Interviewer: A helical face rich in leucine and isoleucine offers a binder nonpolar surface to cover, but glutamate and lysine lie along it and need water or polar partners. How does a 71-residue minibinder satisfy both on this target, a MarR family transcriptional regulator from Candidatus Thermoplasmatota?

The target sequence is: MERTIPPDILSAAGEPNSVAQVISSLSNNQAQTVKQLSVNSNLPLSKVASGLKLCRNRGWVSSTQSQTRNKGRPQHLWRLHATPIEIITELEDETRSKLNLLSNAVEILQNELIQ

The starting binder is: SIRRIYENLVRDIREAKFLSEDSKRKLIDTATALYRKARATGNPGFIRALEDLQQALIDTQNIAEEQAAAQ

This is the structural model for those sequences.
Amino acid sequence: MERTIPPDILSAAGEPNSVAQVISSLSNNQAQTVKQLSVNSNLPLSKVASGLKLCRNRGWVSSTQSQTRNKGRPQHLWRLHATPIEIITELEDETRSKLNLLSNAVEILQNELIQ
Amino acid sequence: SIRRIYENLVRDIREAKFLSEDSKRKLIDTATALYRKARATGNPGFIRALEDLQQALIDTQNIAEEQAAAQ
């Protein structure tokens, strides 16, 4: 399955690499465990876990427990909850908001200087 | 931490003599909006924006002081 979100788009919007790689990997529409994400994204398990936490807090990903029962511990399968278009639109809106806020602040500061 | 960066910025805005009270309020509103985004997203770009605003405040303060000294 092809990935629909390149990680560079998320990185350009200022997202951490852990988020960029996790979202890009899941955009192939394949549910994955933390271990599979670690392999497929070439990130340590801890970075994948922190990236997933951030994405979950954003409403971008969700998990279900595996149907296959291992002794001791079921595995969580992670997938995109938000669509790729919804994620990209949110990033565009946040980038625009950040730039507008900074531009307005610089203007306020400049207006305080003696002309 | 992000909270310390934000609190220092707000304090520096409040203490800046070259700013009108209206400008202080607007700048604090801006800092607060950036802080809320940084907390909600974990996106380092919003943390950098808080730091950039702090630096812009410092640079503008230095210019304002130079202008006052030239009077």
């Amino acid at each position: 399955m092809e990935r629909t979100i390149p990680p560079d788009i998320l990185s350009a919007a200022g997202e951490p690499n852990s988020v960029a790689q996790v979202i890009s990997s899941l955009s192939n529409n394949q549910a994955q465990t933390v271990k599979q994400l670690s392999v497929n994204s070439n990130l340590p398990l801890s970075k994948v876990a922190s990236g997933l936490k951030l994405c979950r807090n954003r409403g971008w990903v969700s998990s279900t427990q595996s149907q296959t029962r291992n002794k001791g511990r079921p595995q969580h399968l992670w997938r995109l909850h938000a669509t790729p278009i919804e994620i990209i639109t949110e990033l565009e809106d946040e980038t625009r908001s950040k730039l507008n806020l900074l531009s307005n602040a610089v203007e306020i500061l400049q207006n305080e200087l003696i002309q | 931490s992000i909270r310390r960066i934000y609190e220092n910025l707000v304090r520096d805005i409040r203490e800046a003599k070259f700013l009108s009270e209206d400008s202080k309020r607007k700048l604090i509103d801006t800092a607060t909006a950036l802080y809320r985004k940084a907390r909600a997203t974990g996106n380092p770009g919003f943390i950098r924006a808080l730091e950039d605003l702090q630096q812009a405040l410092i640079d503008t303060q230095n210019i304002a002081e130079e202008q006052a000294a030239a009077q």

Designer: Every structure and effect we discuss is a prediction, and none comes from a binding measurement. The binder lays its second and third helices against the target's nonpolar strip, from Leu101 to Leu113. At one end, binder Ser20 and Ser23 hydrogen-bond to target Glu112. At the other, binder Asn43 meets the target around Gly14. Each design is made from, and compared with, the best so far, the incumbent.

Interviewer: What happens with L19R, L27E and L34Y together?

Designer: Binder Leu19, in a loop, touches target Glu112. On helix 2, Leu27 covers target Ala105, Ile108 and Leu109, and Leu34 meets target Leu101. The design ranks far lower. No reliable binding arrangement emerges, so there are no new contacts to read. A charge at position 27, facing nonpolar surface, is a plausible cause, but the three mutations cannot be separated.

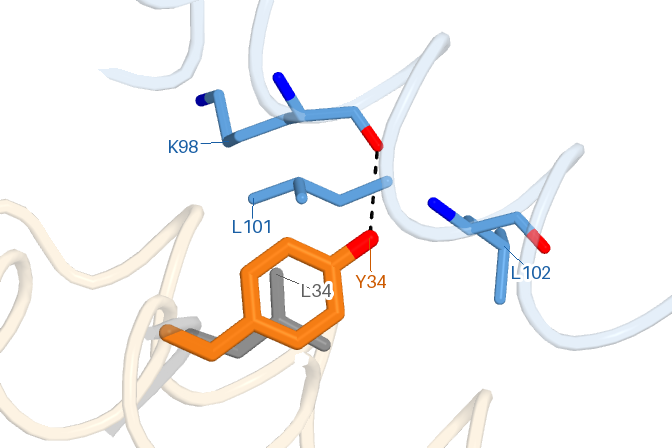
L34Y near target Lys98, Leu101 and Leu102, with the old side chain gray, the new one orange and target residues blue. Only one of the repeated predictions is pictured each time, with dashes for its possible hydrogen bonds; only those that persist from model to model count as bonds in the text.

Interviewer: And T60L?

Designer: Thr60, on binder helix 3, rests against target Leu109 and Leu113. Predicted affinity decreases. Leucine reaches the same residues, while binder Phe18 loses its contact with target Leu109, so the larger side chain may crowd its neighbor.

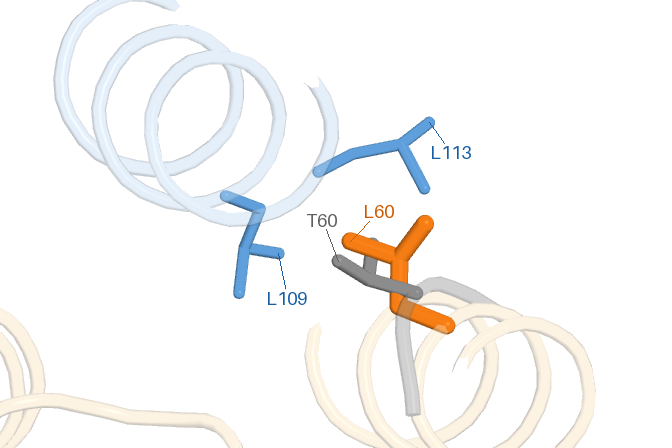
T60L beside target Leu109 and Leu113.

Interviewer: What does L57A do?

Designer: Leu57, also on helix 3, only grazes target Leu109. The mutation is predicted to be neutral. Alanine is just as marginal a contact, which suggests that this leucine adds little to the interface. Neutral mutations are not carried forward.

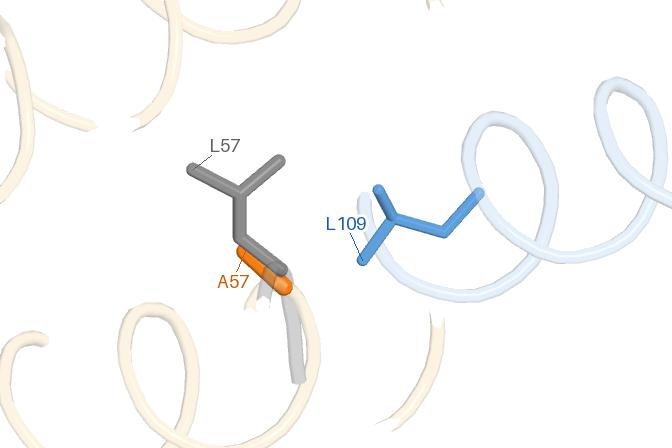
L57A near target Leu109.

Interviewer: How about G42V, F46L and A49P?

Designer: Binder loop residue Gly42 skims target Pro16 and Leu54. On helix 3, Phe46 lies against target Glu94 and Lys98, and Ala49 against target Lys98 and Leu102. This design ranks lower. Val42 loses Pro16, Leu46 loses Glu94, and Pro49 keeps alanine's partners. Binder Lys37 gains a hydrogen bond to target Ser97 and contact with Leu101. Proline may strain the helix, or valine the loop, though neither is tested alone.

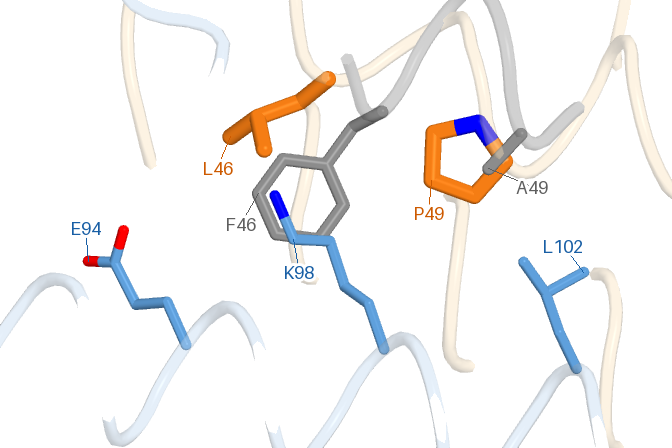
A49P and F46L with target Glu94, Lys98 and Leu102.

Interviewer: What about T60G?

Designer: This removes the threonine side chain that meets target Leu109 and Leu113. Predicted affinity is essentially unchanged. Gly60 hardly reaches Leu113, but binder Phe18 now contacts that residue, perhaps making up the loss.

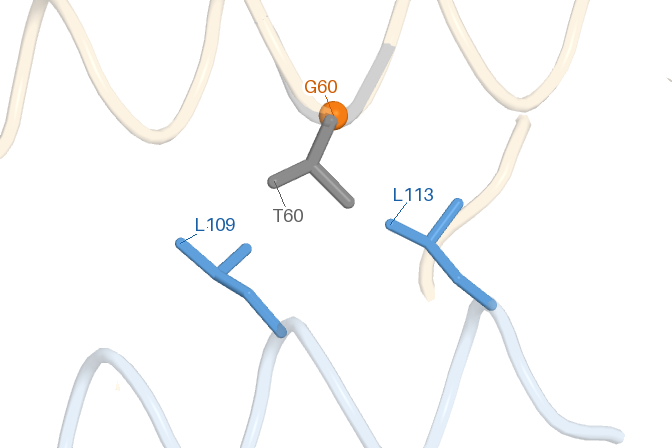
T60G beside target Leu109 and Leu113.

Interviewer: How does L19F fare?

Designer: The loop leucine sits against target Glu112, and with phenylalanine the design ranks about level with the incumbent. Phe19 touches both Leu109 and Glu112 of the target, while binder Phe18 loses both. One ring seems to take over the other's job.

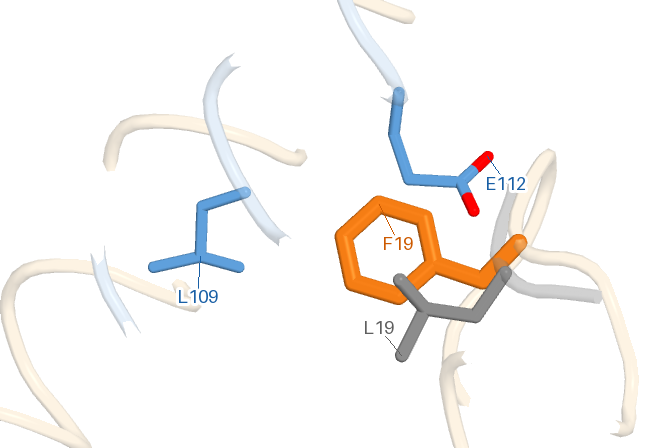
L19F with target Leu109 and Glu112.

Interviewer: And L19Y?

Designer: It replaces the same leucine next to target Glu112, and predicted affinity is lower. Tyr19 takes target Leu109 and Glu112 from binder Phe18 just as phenylalanine does, so the contacts do not explain the difference. The added hydroxyl may be costly to shield from water.

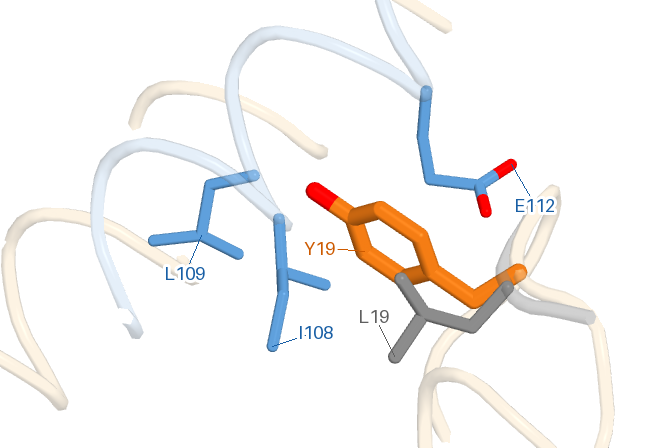
L19Y with target Ile108, Leu109 and Glu112.

Interviewer: What about F18W, next door?

Designer: Binder Phe18 leans on target Leu109 and Glu112. Tryptophan is predicted to be neutral. It keeps the same partners, and its larger ring apparently finds nothing more to hold.

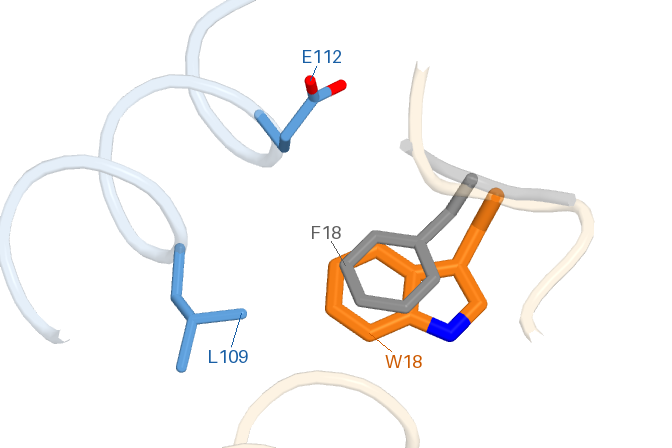
F18W beside target Leu109 and Glu112.

Interviewer: What does T30I do?

Designer: Thr30, on binder helix 2, touches target Leu101. Predicted affinity increases, and this design becomes the incumbent. Ile30 keeps Leu101 and extends to target Asn104 and Ala105. Isoleucine branches near the backbone as threonine does, but it is longer and has no hydroxyl, which probably suits this largely nonpolar stretch.

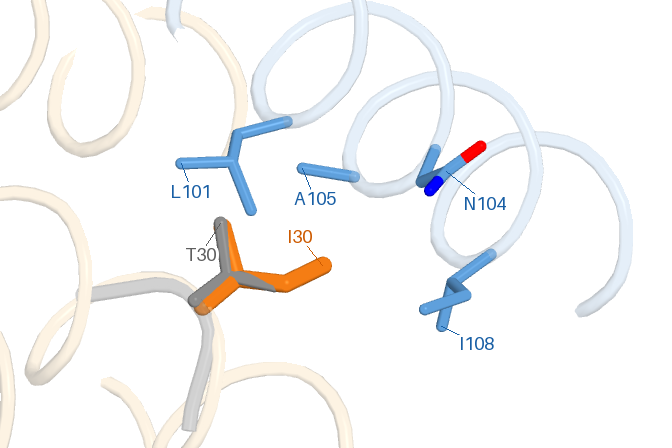
T30I with target Leu101, Asn104, Ala105 and Ile108.

Interviewer: With Ile30 in place, what comes of P44L, F46Y and A56L?

Designer: All are on helix 3. Pro44 contacts target Pro16, Phe46 meets target Glu94 and Lys98, and Ala56 just brushes target Leu109. The design ranks higher, so all three mutations join the incumbent.

Leu44 forms a backbone-to-backbone hydrogen bond with target Gly14, Tyr46 keeps only Lys98, and Leu56 reaches target Val106. Binder Asn43 gains a hydrogen bond to Lys98. Meanwhile binder Ala33 and Ala49 lose target Leu101 and Lys98 respectively, and binder Thr41 loses a backbone hydrogen bond to target Arg58. Replacing proline frees a backbone NH, and Leu56 adds nonpolar coverage. Either could help, but the credit belongs to the set.

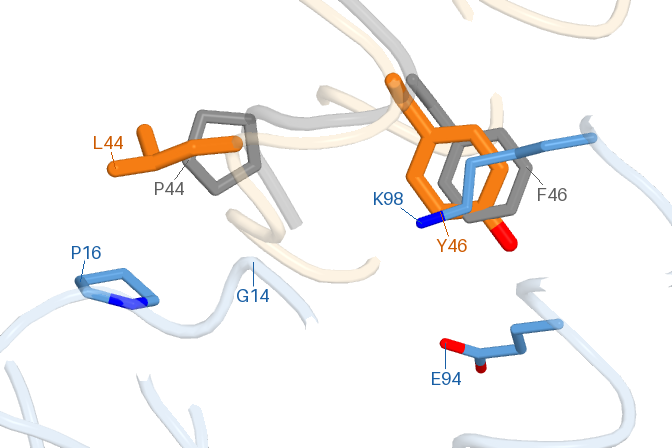
F46Y and P44L with target Gly14, Pro16, Glu94 and Lys98.

Interviewer: How does T60A do on that background?

Designer: Thr60 still lies against target Leu109 and Leu113. Predicted affinity stays about the same. Ala60 retains Leu109, binder Phe18 picks up Leu113, and binder Leu27 loses Leu109. As with glycine, the position seems to tolerate a smaller residue.

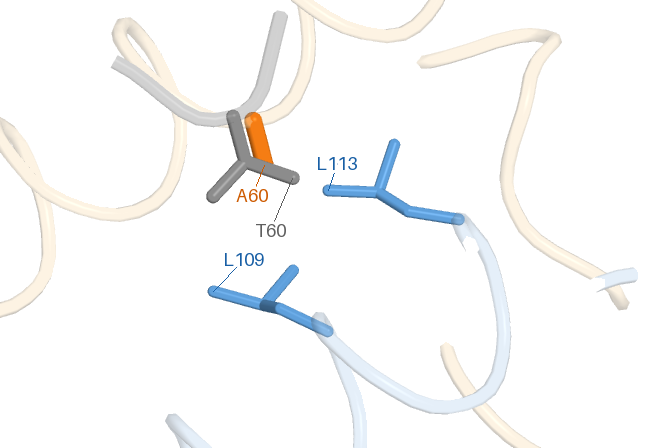
T60A beside target Leu109 and Leu113.

Interviewer: And I30Q, L56W and L57F?

Designer: Ile30 spans target Leu101, Asn104 and Ala105, Leu56 meets target Val106, and Leu57 grazes target Leu109. The combination is predicted to be deleterious. Gln30 keeps only Ala105, while Trp56 stays on Val106 and Phe57 settles against Leu109. Binder Ala33 and Leu53 gain target Leu101 and Ala105 respectively, but binder Ser20 loses its backbone hydrogen bond to target Glu112. Poorer nonpolar coverage at position 30 may be responsible, or the new rings may shift the fit.

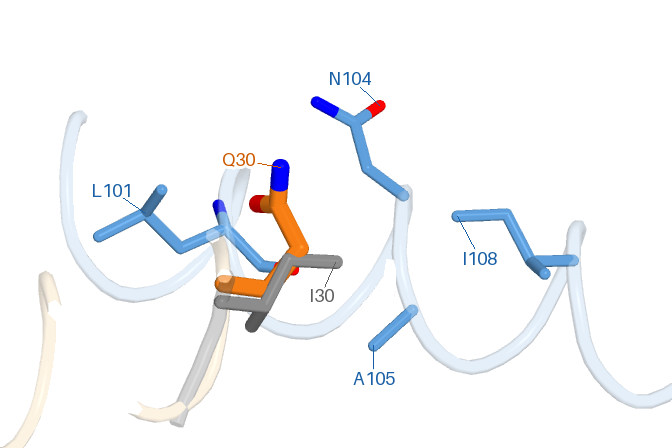
I30Q with target Leu101, Asn104, Ala105 and Ile108.

Interviewer: What about A40R?

Designer: Ala40, on helix 2, has no lasting contact with the target. The ranking hardly moves. Arg40 finds no steady partner either and probably stays in solvent. Binder Tyr46 gains contact with target Glu94, without evident benefit.

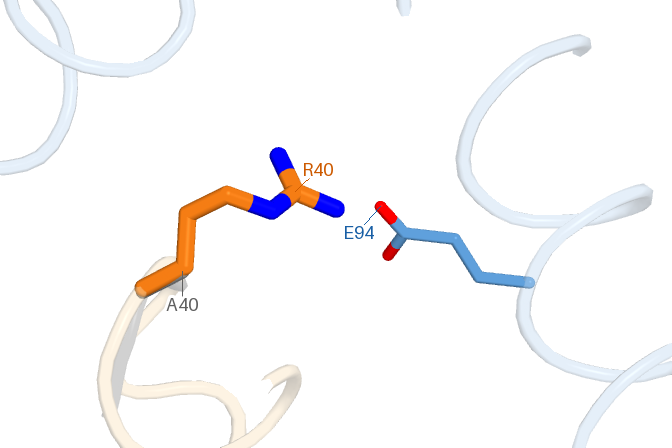
A40R with target Glu94.

Interviewer: What follows from S23N, I30F and N43S?

Designer: Ser23, on helix 2, hydrogen-bonds to target Glu112, and Ile30 covers target Leu101, Asn104 and Ala105. Loop residue Asn43 lies against target Gly14 and Glu15, and hydrogen-bonds to the target's Ala13 backbone, Glu15 and Lys98. Predicted affinity is much lower.

Asn23 keeps the Glu112 bond, and both it and Phe30 add target Ile108, but Ser43 holds only the backbone of Gly14. Binder Leu27 and Ala49 lose target Leu109 and Leu102 respectively, while binder Tyr46 gains target Glu94. Serine looks too short to sustain asparagine's network, and the phenyl ring may wedge the helices apart, although no single cause is isolated.

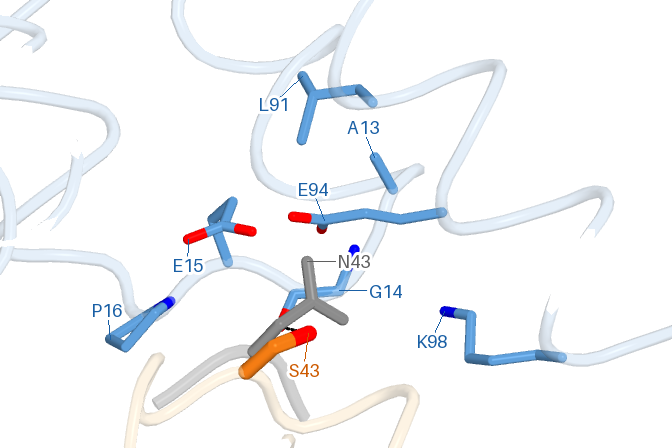
N43S among target residues including Ala13, Gly14, Glu15 and Lys98.

Interviewer: What does I58D do?

Designer: Ile58, on helix 3, makes no persistent target contact. The mutation is predicted to be neutral. Aspartate makes none either, so its charge can presumably remain in water.

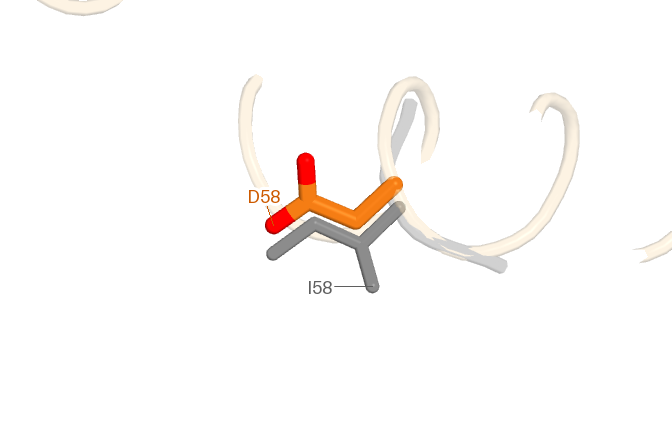
I58D, with no target residue near enough to draw.

Interviewer: And A38F?

Designer: Ala38, on helix 2, also lacks a steady target partner. Predicted affinity is about the same. Phe38 does not engage the target, so the extra nonpolar surface appears to go unused.

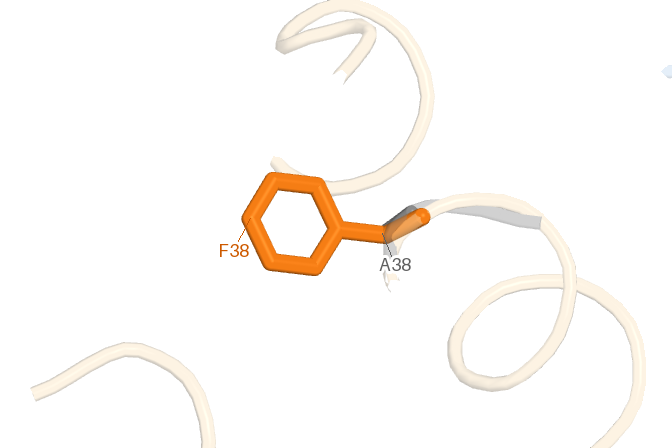
A38F, with no target residue within drawing range.

Interviewer: How about S23L, K26W and L56K?

Designer: Ser23 hydrogen-bonds to target Glu112, Lys26 on the same helix lies along target Ile108, and Leu56 covers target Val106. The design ranks far below the incumbent and yields no trustworthy model of the complex. Leucine's side chain cannot donate serine's hydrogen bond, and Lys56 would bring charge to a nonpolar contact. Both are plausible costs, as is tryptophan's bulk, but their shares are unknown.

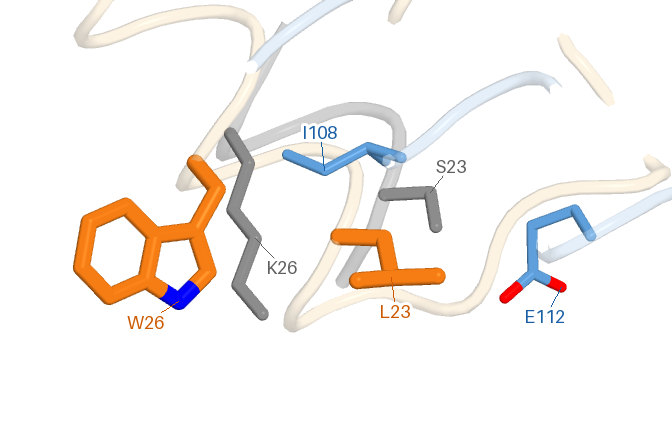
S23L and K26W with target Ile108 and Glu112.

Interviewer: What happens with Y46W?

Designer: Tyr46 rests on target Lys98. The mutation is predicted to be neutral. Trp46 spreads across target Glu94, Ser97 and Lys98, binder Ala49 regains Lys98, and binder Gln67 touches target Ile114 and hydrogen-bonds to its backbone. However, binder Asn43 loses its bond to Lys98, so gains and losses may cancel.

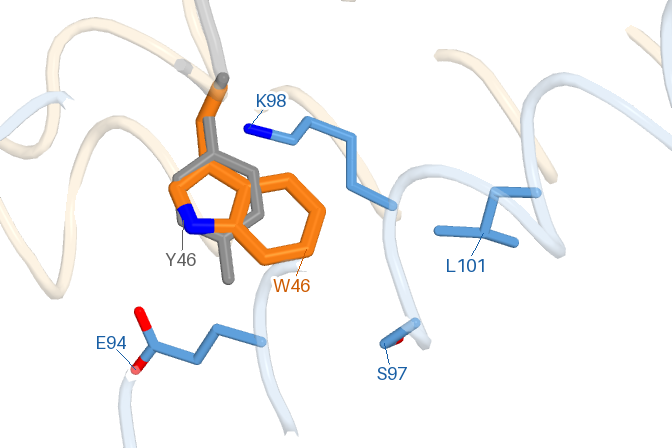
Y46W with target Glu94, Ser97, Lys98 and Leu101.

Interviewer: Which design is best overall?

Designer: The one carrying T30I, P44L, F46Y and A56L. It ranks far higher than the start, and its interface is predicted with confidence.

Its sequence is: SIRRIYENLVRDIREAKFLSEDSKRKLIDIATALYRKARATGNLGYIRALEDLQQLLIDTQNIAEEQAAAQ

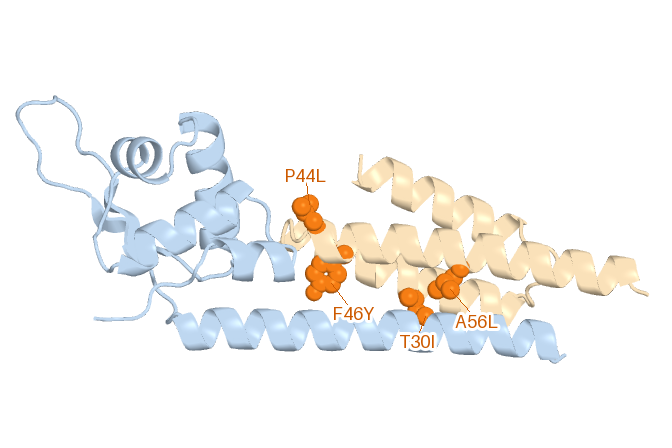
The whole final complex, with the target pale blue, the binder pale orange and side chains that differ from the start as orange spheres.

Interviewer: So what does this target want from a binder?

Designer: The predictions favor aliphatic side chains along its nonpolar strip. Binder Leu27, Ile30 and Leu34 cover the target from Leu101 to Leu109, and binder Leu56 adds target Val106. Ile30 has the clearest support, since it helps on its own. Leu56 helps as part of a set with Tyr46 and Leu44, whose backbone bonds to target Gly14.

At the ends, they favor polar partners: binder Ser20 and Ser23 for target Glu112, and binder Asn43 for target Ala13, Glu15 and Lys98. Aromatic residues suit binder positions 18 and 46, though tryptophan adds nothing at either, and position 60 does best with threonine or something smaller.

They disfavor leucine at 60 and tyrosine at 19. Less certainly, because the mutations come in groups, they argue against charge at 27 or 56, glutamine or phenylalanine at 30, proline at 49, and giving up the hydrogen bonds at 23 and 43. The mutations at 38, 40, 57 and 58 that are tested alone, where the binder scarcely meets the target, leave predicted affinity about where it is.